# Binder substitutions against a bacterial DNA-binding protein

The target is a DNA-binding protein from Pseudomonadota.

Target sequence: MSLSNLLAIQRLQRFEASPQGVQRLLAAAERNLADAGLPALSPENRFDAAYKCIMQCATIGLWAHGYRTPTSQTGHHQTTLQCLIHTLGVPAEVLIVLDALRKRRNQNDYEGEPVSPAAVAECRVQAQDLLARTRGFLQTEFPHLIALSP

Starting minibinder sequence: SRREIRGFKKFLIRVLEILIARSRSPRLRRFIRMLLRELRSGHVSESFLEEVMEFIRAVIKFSQ

Computed backbone of the complex, before any changes:
């Protein structure tokens, strides 16, 4: 489903992100990825930090294209991730993995299931990969959004 | 039941072993290896098994 179709059915809203807003969210994503590596945090908190980095990158992808998800709408995480094929060109096999991580995060939140070290490691790898893709995409397609102000 | 859950778990492991052997995607293979490790640990909930089944369906659909 295209971005314009999602806009028409109100799964997306128009949004004009400033370069400063994009840069703040990107910095936050970087801090969350770094936090996911702190051994003093529980596996659940490290998983959550890496997952938050993923969601922030996906949000930046939408913002760069002039969209956002309504935060009051149920399922906005799923919509944001599904848009990655259109916003950042994420391949379908990666979307399958990212959606599985979203479901795992929900299971941990609602049922308190422990997070395995392997799940933490996988979420961190996905966050690192998506952050790198986001930076490369911005540098290529929207360099003004990440340009330093003189 | 516990017997049905144990049987379902064994079924999911067998399917994942087939998928990982046939997959050419390093990303899917790595994730499948993680799932297999978790399934073999012996600490799995019914909701986790349902998530694994949904993942399997998504991979099969992608491969068609």
């Amino acid at each position: 489903m295209s971005l314009s179709n999602l806009l028409a059915i109100q799964r997306l809203q128009r949004f004009e992100a400033s370069p400063q807003g994009v840069q703040r969210l990107l910095a936050a994503a970087e801090r969350n990825l770094a936090d996911a590596g702190l051994p003093a945090l529980s596996p659940e908190n490290r998983f959550d930090a890496a997952y938050k980095c993923i969601m922030q990158c996906a949000t930046i992808g939408l913002w760069a294209h002039g969209y956002r998800t309504p935060t009051s709408q149920t399922g906005h995480h799923q919509t944001t991730l599904q848009c990655l094929i259109h916003t950042l060109g994420v391949p379908a096999e990666v979307l399958i993995v990212l959606d599985a991580l979203r479901k795992r995060r929900n299971q941990n939140d609602y049922e308190g299931e422990p997070v395995s070290p392997a799940a933490v490691a996988e979420c961190r790898v996905q966050a690192q990969d998506l952050l790198a893709r986001t930076r490369g995409f911005l540098q290529t397609e929207f360099p003004h959004l990440i340009a330093l102000s003189p | 039941s516990r017997r049905e859950i144990r049987g379902f778990k064994k079924f999911l492991i067998r399917v994942l072993e087939i998928l990982i052997a046939r997959s050419r995607s390093p990303r899917l293979r790595r994730f499948i290896r993680m799932l297999l490790r978790e399934l073999r640990s012996g600490h799995v909930s019914e909701s986790f098994l349902e998530e694994v089944m949904e993942f399997i369906r998504a991979v099969i659909k992608f491969s068609q």

All structures and binding outcomes here come from a structure prediction model, not from experiment.

## Polar contacts around the rim

In the binder's second helix, R27 rests against target V94 and forms a salt bridge with D129. What verdict would you give R27→K for binding the target?

Neutral; predicted binding is flat. Lysine keeps both contacts, so either long, positive side chain seems to serve. Elsewhere, binder E51 loses its salt bridge with target R104. The starting design remains the running best.

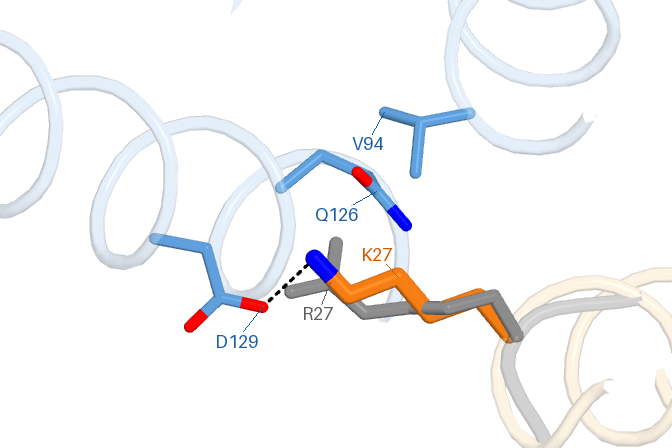
R27→K near target V94, Q126 and D129, with the old side chain gray, the new one orange and target residues blue. Only one of the repeated predictions is pictured each time, with dashes for its possible hydrogen bonds; the text goes by what most predictions agree on, which may be fewer bonds.

Binder S45, in the loop before the third helix, only grazes target Q107 and E113. Is the S45→L variant likely to gain or lose affinity?

It is predicted to lose affinity and is set aside. Leucine lies against target E111 and E113, and binder R30 picks up contact with target V125. A greasy side chain probably makes a poor neighbour for two glutamates, which favor water or hydrogen-bond donors.

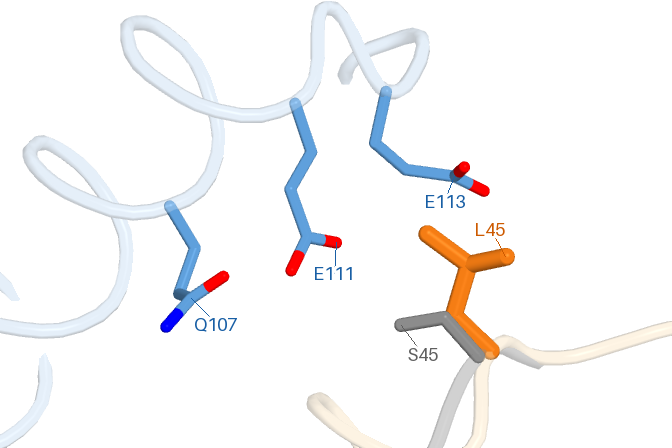
S45→L with target Q107, E111 and E113.

In the binder's third helix, E51 lies along target K103 and Q107 and forms a salt bridge with R104, while E54 just brushes K103. Does predicted binding survive changing both, along with loop residue S45, in S45→T/E51→K/E54→A?

No, it weakens, and the starting design stays. T45 hydrogen-bonds to target E113 and A54 remains peripheral, but of the old contacts at position 51, lysine keeps only K103. Removing acids and adding a base beside a positive patch is a plausible cause, though this variant cannot separate the substitutions.

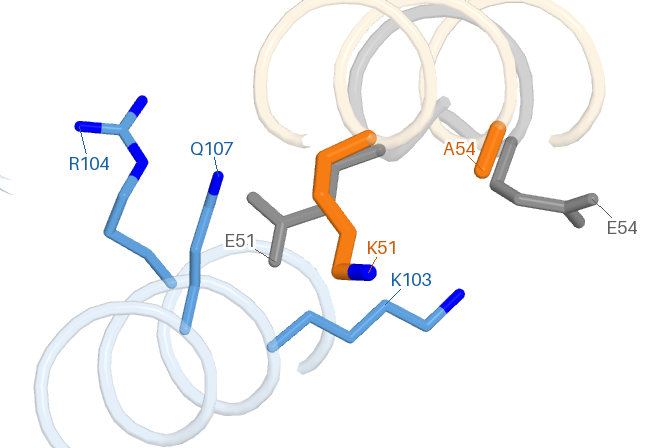
E51→K and E54→A with target K103, R104 and Q107.

Binder R30, in the second helix, forms a salt bridge with target E122. Does R30→E undermine what the running best already does well?

Yes, predicted binding falls, and arginine stays. Glutamate hardly reaches E122. The likely cost is that an attractive charge pair has become a repulsive one.

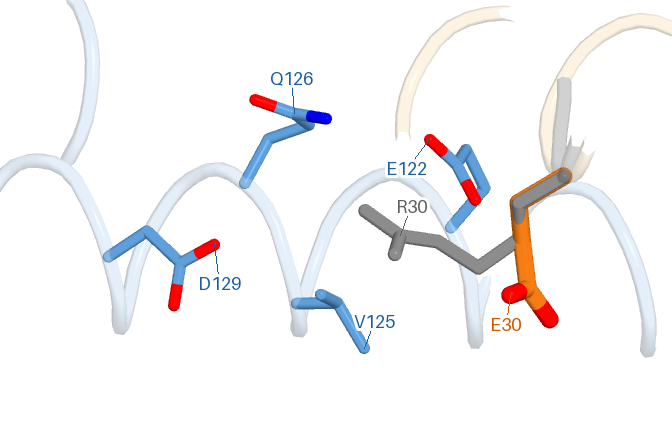
R30→E with target E122, V125, Q126 and D129.

Binder E51 meets target K103, Q107 and, through its salt bridge, R104. After E51→K alone, how well is this binder predicted to bind?

Probably less well than before, so the substitution is dropped. Lysine still lies along K103 and Q107, but the bridge is gone and a positive charge now sits beside two others. This substitution could account for the earlier triple variant's decline.

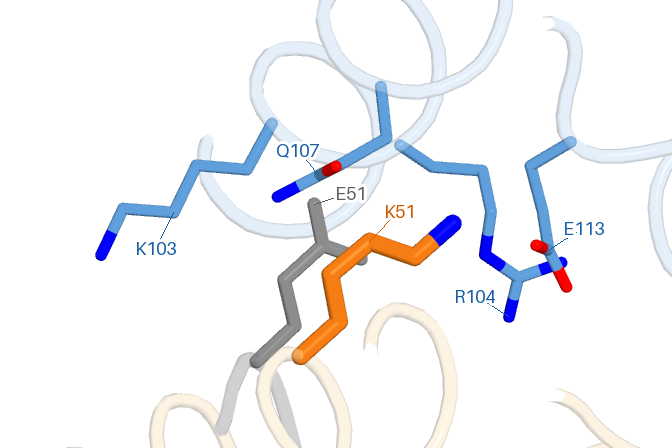
E51→K with target K103, R104, Q107 and E113.

The running best still has E51 paired with target R104 and touching K103 and Q107. What verdict would you give E51→N?

Favourable; predicted binding goes up, and this variant becomes the running best. Asparagine keeps contact with K103 and hydrogen-bonds to Q107. Since it also gives up the salt bridge, lysine's problem was probably its charge or length. A short, neutral amide appears to fit this spot better than either charged residue.

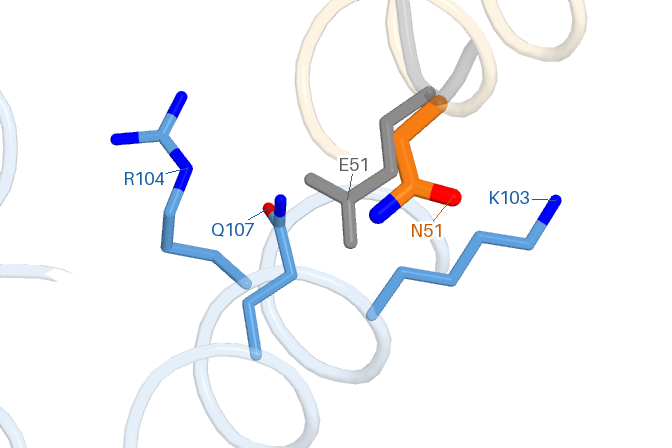
E51→N with target K103, R104 and Q107.

## The third helix and the loop before it

Binder F55, in the third helix, sits against target I96. Is F55→I expected to gain or lose affinity?

It is expected to lose affinity, so phenylalanine stays. Isoleucine contacts target A100 instead of I96, and binder F31 loses contact with target L101. The smaller, branched side chain probably fills this hydrophobic patch less well than the ring.

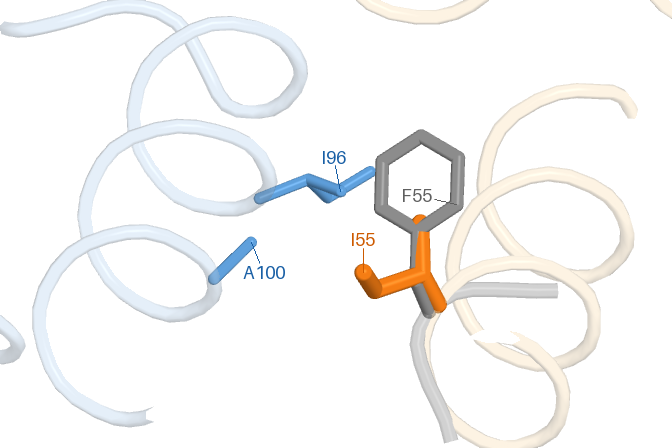
F55→I with target I96 and A100.

In the second helix, binder E38 forms a salt bridge with target R104 and nestles against S116 with a hydrogen bond. In the third, F48 lies against target R104 and Q107, and V59 skims I96. Does predicted binding survive E38→Q/F48→L/V59→G intact?

No, it weakens sharply, and the variant is discarded. The model cannot place this binder reliably, so no new contacts can be read. Losing the charge and the ring beside R104 could each hurt, as could a helix-destabilizing glycine, but their effects cannot be separated.

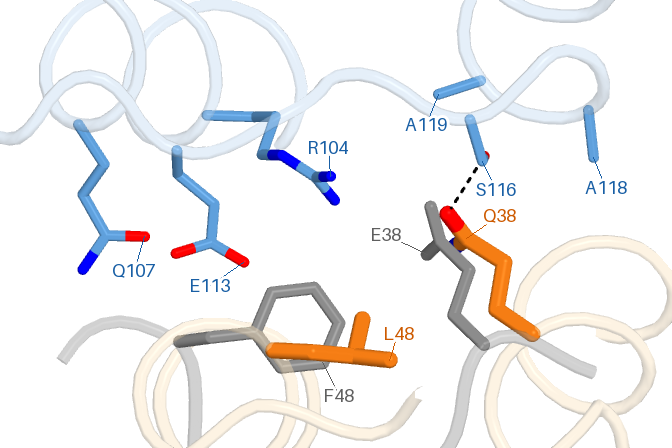
E38→Q and F48→L with target R104, Q107, E113, S116, A118 and A119.

In the running best, binder S45 now hydrogen-bonds to target E113. Does S45→Y undermine what this design already does well?

Yes, modelled binding declines, and serine stays. Tyrosine leans on E113 without the hydrogen bond, and binder M34 loses contact with target E122. Its hydroxyl probably sits too far from the backbone to replace serine's.

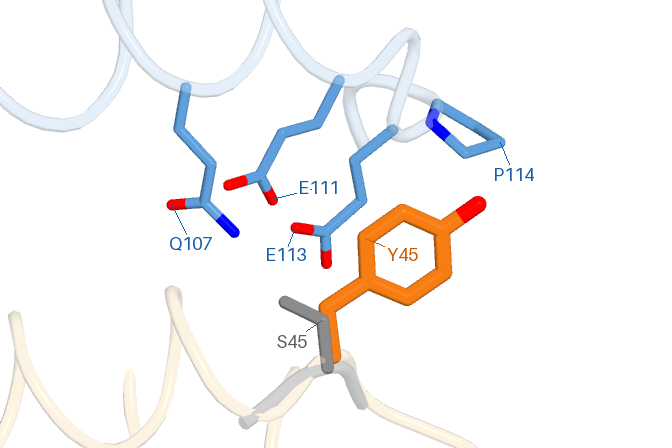
S45→Y with target Q107, E111, E113 and P114.

Binder S45 therefore keeps its hydrogen bond to target E113. After S45→G, how well is the binder expected to bind?

Probably less well than before, and glycine is not kept. It scarcely meets E113, and binder M34 again loses contact with target E122. With leucine, tyrosine and glycine all predicted to be weaker, the position seems to favor a small side chain that can donate a hydrogen bond.

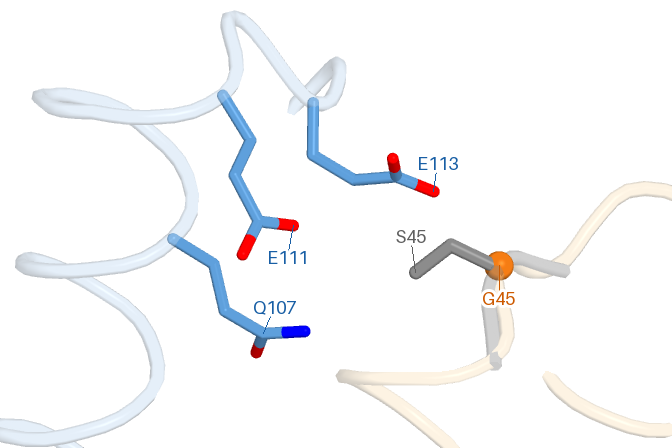
S45→G with target Q107, E111 and E113.

## The second helix and its neighbours

Binder L28, in the second helix, rests on target E93. In the third, N51 touches target K103 and hydrogen-bonds to Q107, and A58 sits against I96. What verdict would you give L28→Y/N51→S/A58→K?

Unfavourable; predicted binding goes down steeply, and the running best stands. Y28 reaches target E93 and V97, while S51 keeps the bond to Q107 but loses K103. K58 retains I96 and forms a salt bridge with target D99, yet comes close to the like-charged K103. Repulsion or crowding may outweigh the added contacts, but no single substitution can be blamed.

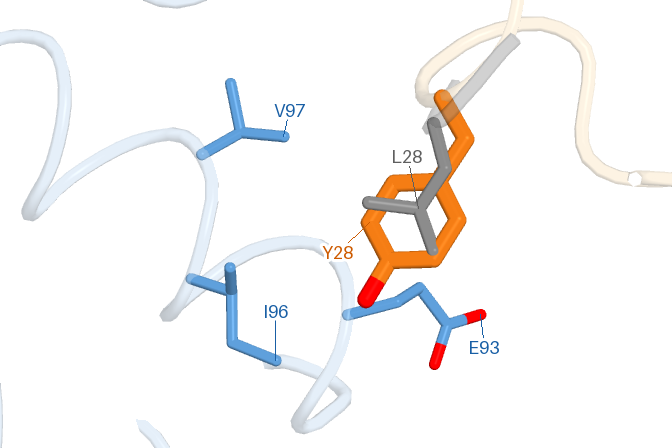
L28→Y with target E93, I96 and V97.

Binder E38 pairs with the charge of target R104 and hydrogen-bonds to S116. Is E38→M likely to gain or lose affinity?

It is predicted to lose a great deal and is dropped. Methionine makes only glancing contact with either partner. Binder F48 also loses contact with R104, although binder S25 gains contact with target E93. Methionine has roughly glutamate's reach, so the missing carboxylate is the likely cause, perhaps because it also holds R104 in place for F48.

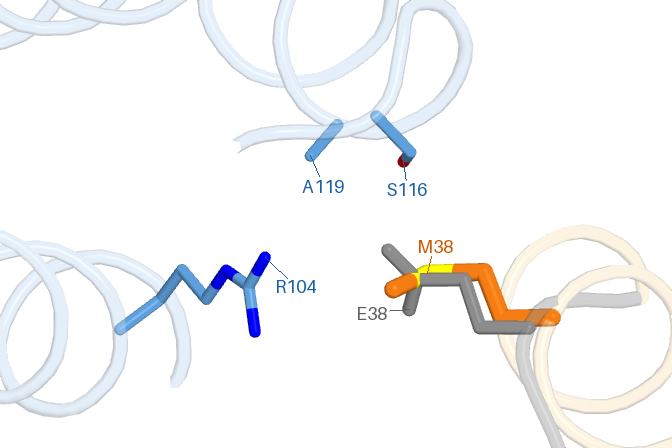
E38→M with target R104, S116 and A119.

Binder L28 touches target E93, L35 lies at the fringe of target R104, and F62, near the end of the third helix, covers target A92, E93 and I96. Does predicted binding survive L28→Q/L35→V/F62→W intact?

No, it weakens greatly, and none is carried forward. Q28 shifts to target V97, W62 keeps A92 and I96 but loses E93, and V35 stays marginal. Binder S25 and R30 gain contact with target E93 and E122, respectively, but binder N51 leaves target K103 and binder R27 nears the like-charged target R133. These scattered changes suggest a disturbed fit without identifying its source.

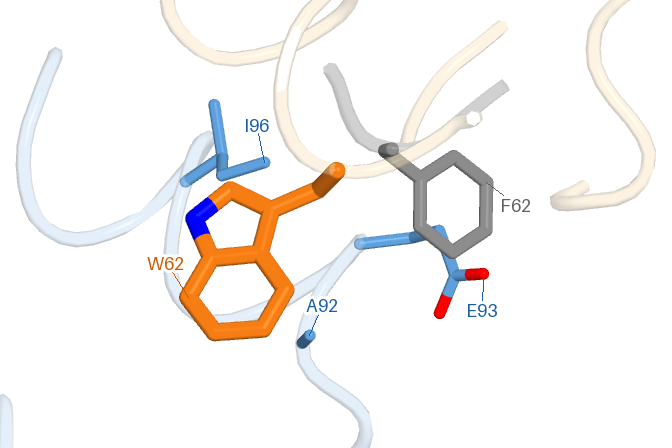
F62→W with target A92, E93 and I96.

Binder R30 holds its salt bridge with target E122, while binder R37 and E54 lightly brush target A118 and K103, respectively. Does R30→F/R37→E/E54→N undermine the running best?

Yes, computed binding drops, and the variant is set aside. F30 lies against E122 without pairing with its charge, and the other two positions remain marginal. The lost bridge is a reasonable suspect, in line with R30→E, though the other charge changes may contribute.

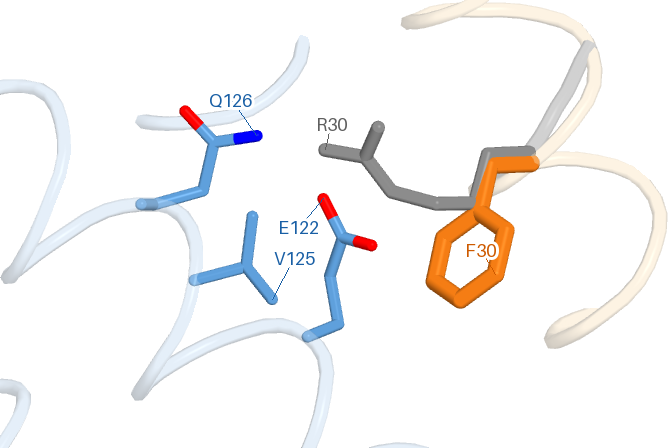
R30→F with target E122, V125 and Q126.

Along the second helix, binder R27 touches target V94 and bridges to D129, L28 meets E93, and M34 spans A118, A119 and E122. After R27→A/L28→I/M34→V, how well is the binder predicted to bind?

Probably better than before, and all three join N51 in the new running best. A27 only skims the target, and V34 keeps just A118. I28 contacts target I96 as well as E93, and binder S25 also meets E93. Smaller side chains may let the helix settle more snugly, but the contacts do not clearly explain the gain, and no substitution can take sole credit. The bridge to D129 appears dispensable in this combination.

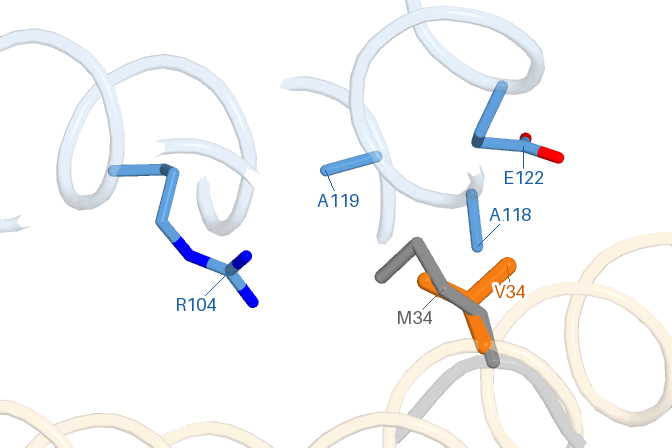
M34→V with target R104, A118, A119 and E122.

In this running best, binder E38 still engages target R104 and S116. What verdict would you give E38→L?

Unfavourable; predicted binding goes down by a wide margin, and glutamate stays. Leucine hardly contacts either residue, and binder F48 again loses R104, although binder R30 lies closer against target E122. As with methionine, a nonpolar side chain seems unable to stand in for the acid.

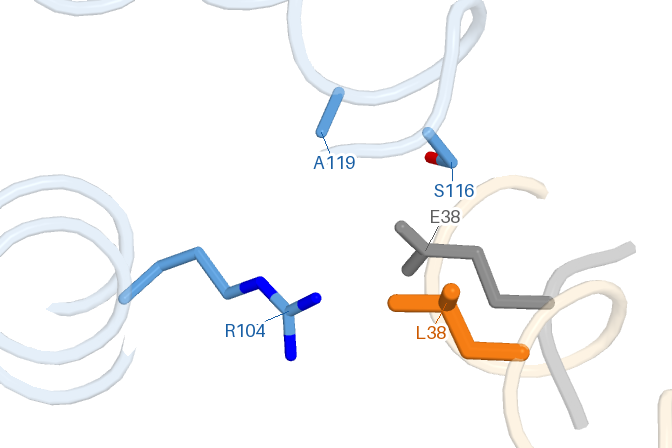
E38→L with target R104, S116 and A119.

Binder E38 supplies both the salt bridge to target R104 and the hydrogen bond to S116. Is E38→D expected to gain or lose affinity?

Likely neither; predicted affinity holds, and the running best keeps glutamate. The shorter aspartate preserves both bonds, though it sits less closely against S116 and binder S47 loses a backbone hydrogen bond to target Q107. The carboxylate appears to matter more than the exact length.

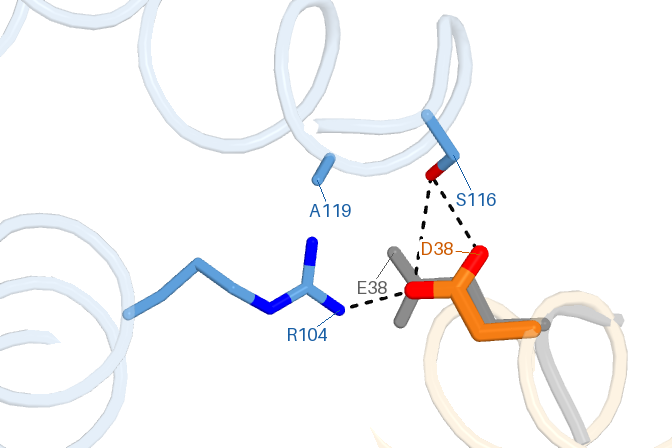
E38→D with target R104, S116 and A119.

Binder F31 nestles among target V97, A100, L101 and E122, while binder R30 pairs with E122 and E38 engages R104 and S116. Does predicted binding survive R30→Y/F31→P/E38→S intact?

No, it weakens drastically, and the running best is unchanged. The prediction gives no trustworthy binding arrangement. The variant removes charged partners and a central ring while putting proline inside a helix, and any of these could be responsible.

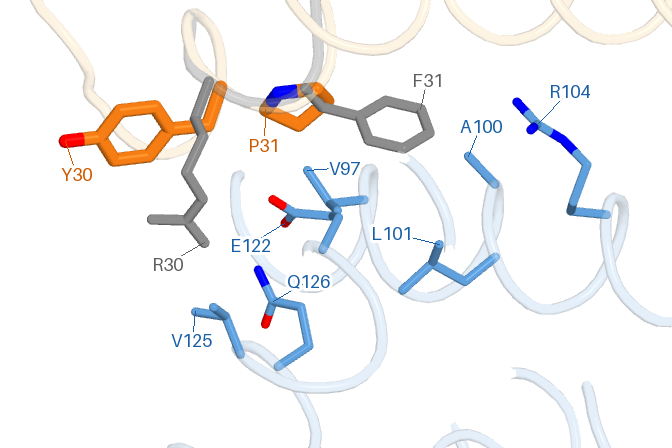
F31→P and R30→Y, with the variant laid onto the earlier design's pose, near target V97, A100, L101, R104, E122, V125 and Q126.

## The interface as a whole

The overall best design carries R27→A/L28→I/M34→V/E51→N. It is predicted to bind far better than the starting design, with a confidently modelled interface.

Its sequence: SRREIRGFKKFLIRVLEILIARSRSPAIRRFIRVLLRELRSGHVSESFLENVMEFIRAVIKFSQ

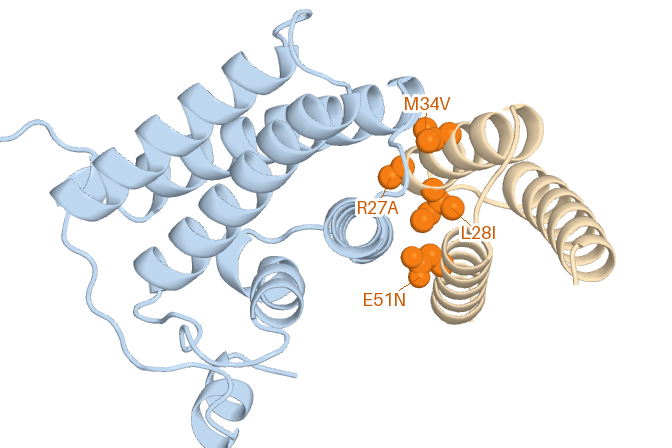
The final complex, with the target pale blue, the binder pale orange and side chains that differ from the start shown as orange spheres.

The predictions favor a hydrophobic centre with well-matched polar groups around it. Binder F31 covers target V97, A100 and L101, while I28, F55, A58 and F62 gather around target I96. Phenylalanine is preferred to isoleucine at binder position 55; the other central positions were changed only in combinations, so their needs are less certain. The same caution applies to the compact A27 and V34.

The clearest predicted requirement is an acid, glutamate or aspartate, at binder position 38, facing target R104 and S116, with F48 alongside R104. The predictions also favor arginine at position 30 for target E122, serine at 45 for E113, and asparagine at 51 for Q107, which binder S47 also hydrogen-bonds along with target E111.

They disfavor nonpolar residues at binder position 38, an acid at 30, lysine at 51, and bulky side chains or glycine at 45. An extra salt bridge alone is no guarantee of better predicted binding: the best design does without those that positions 27 and 51 made at the start.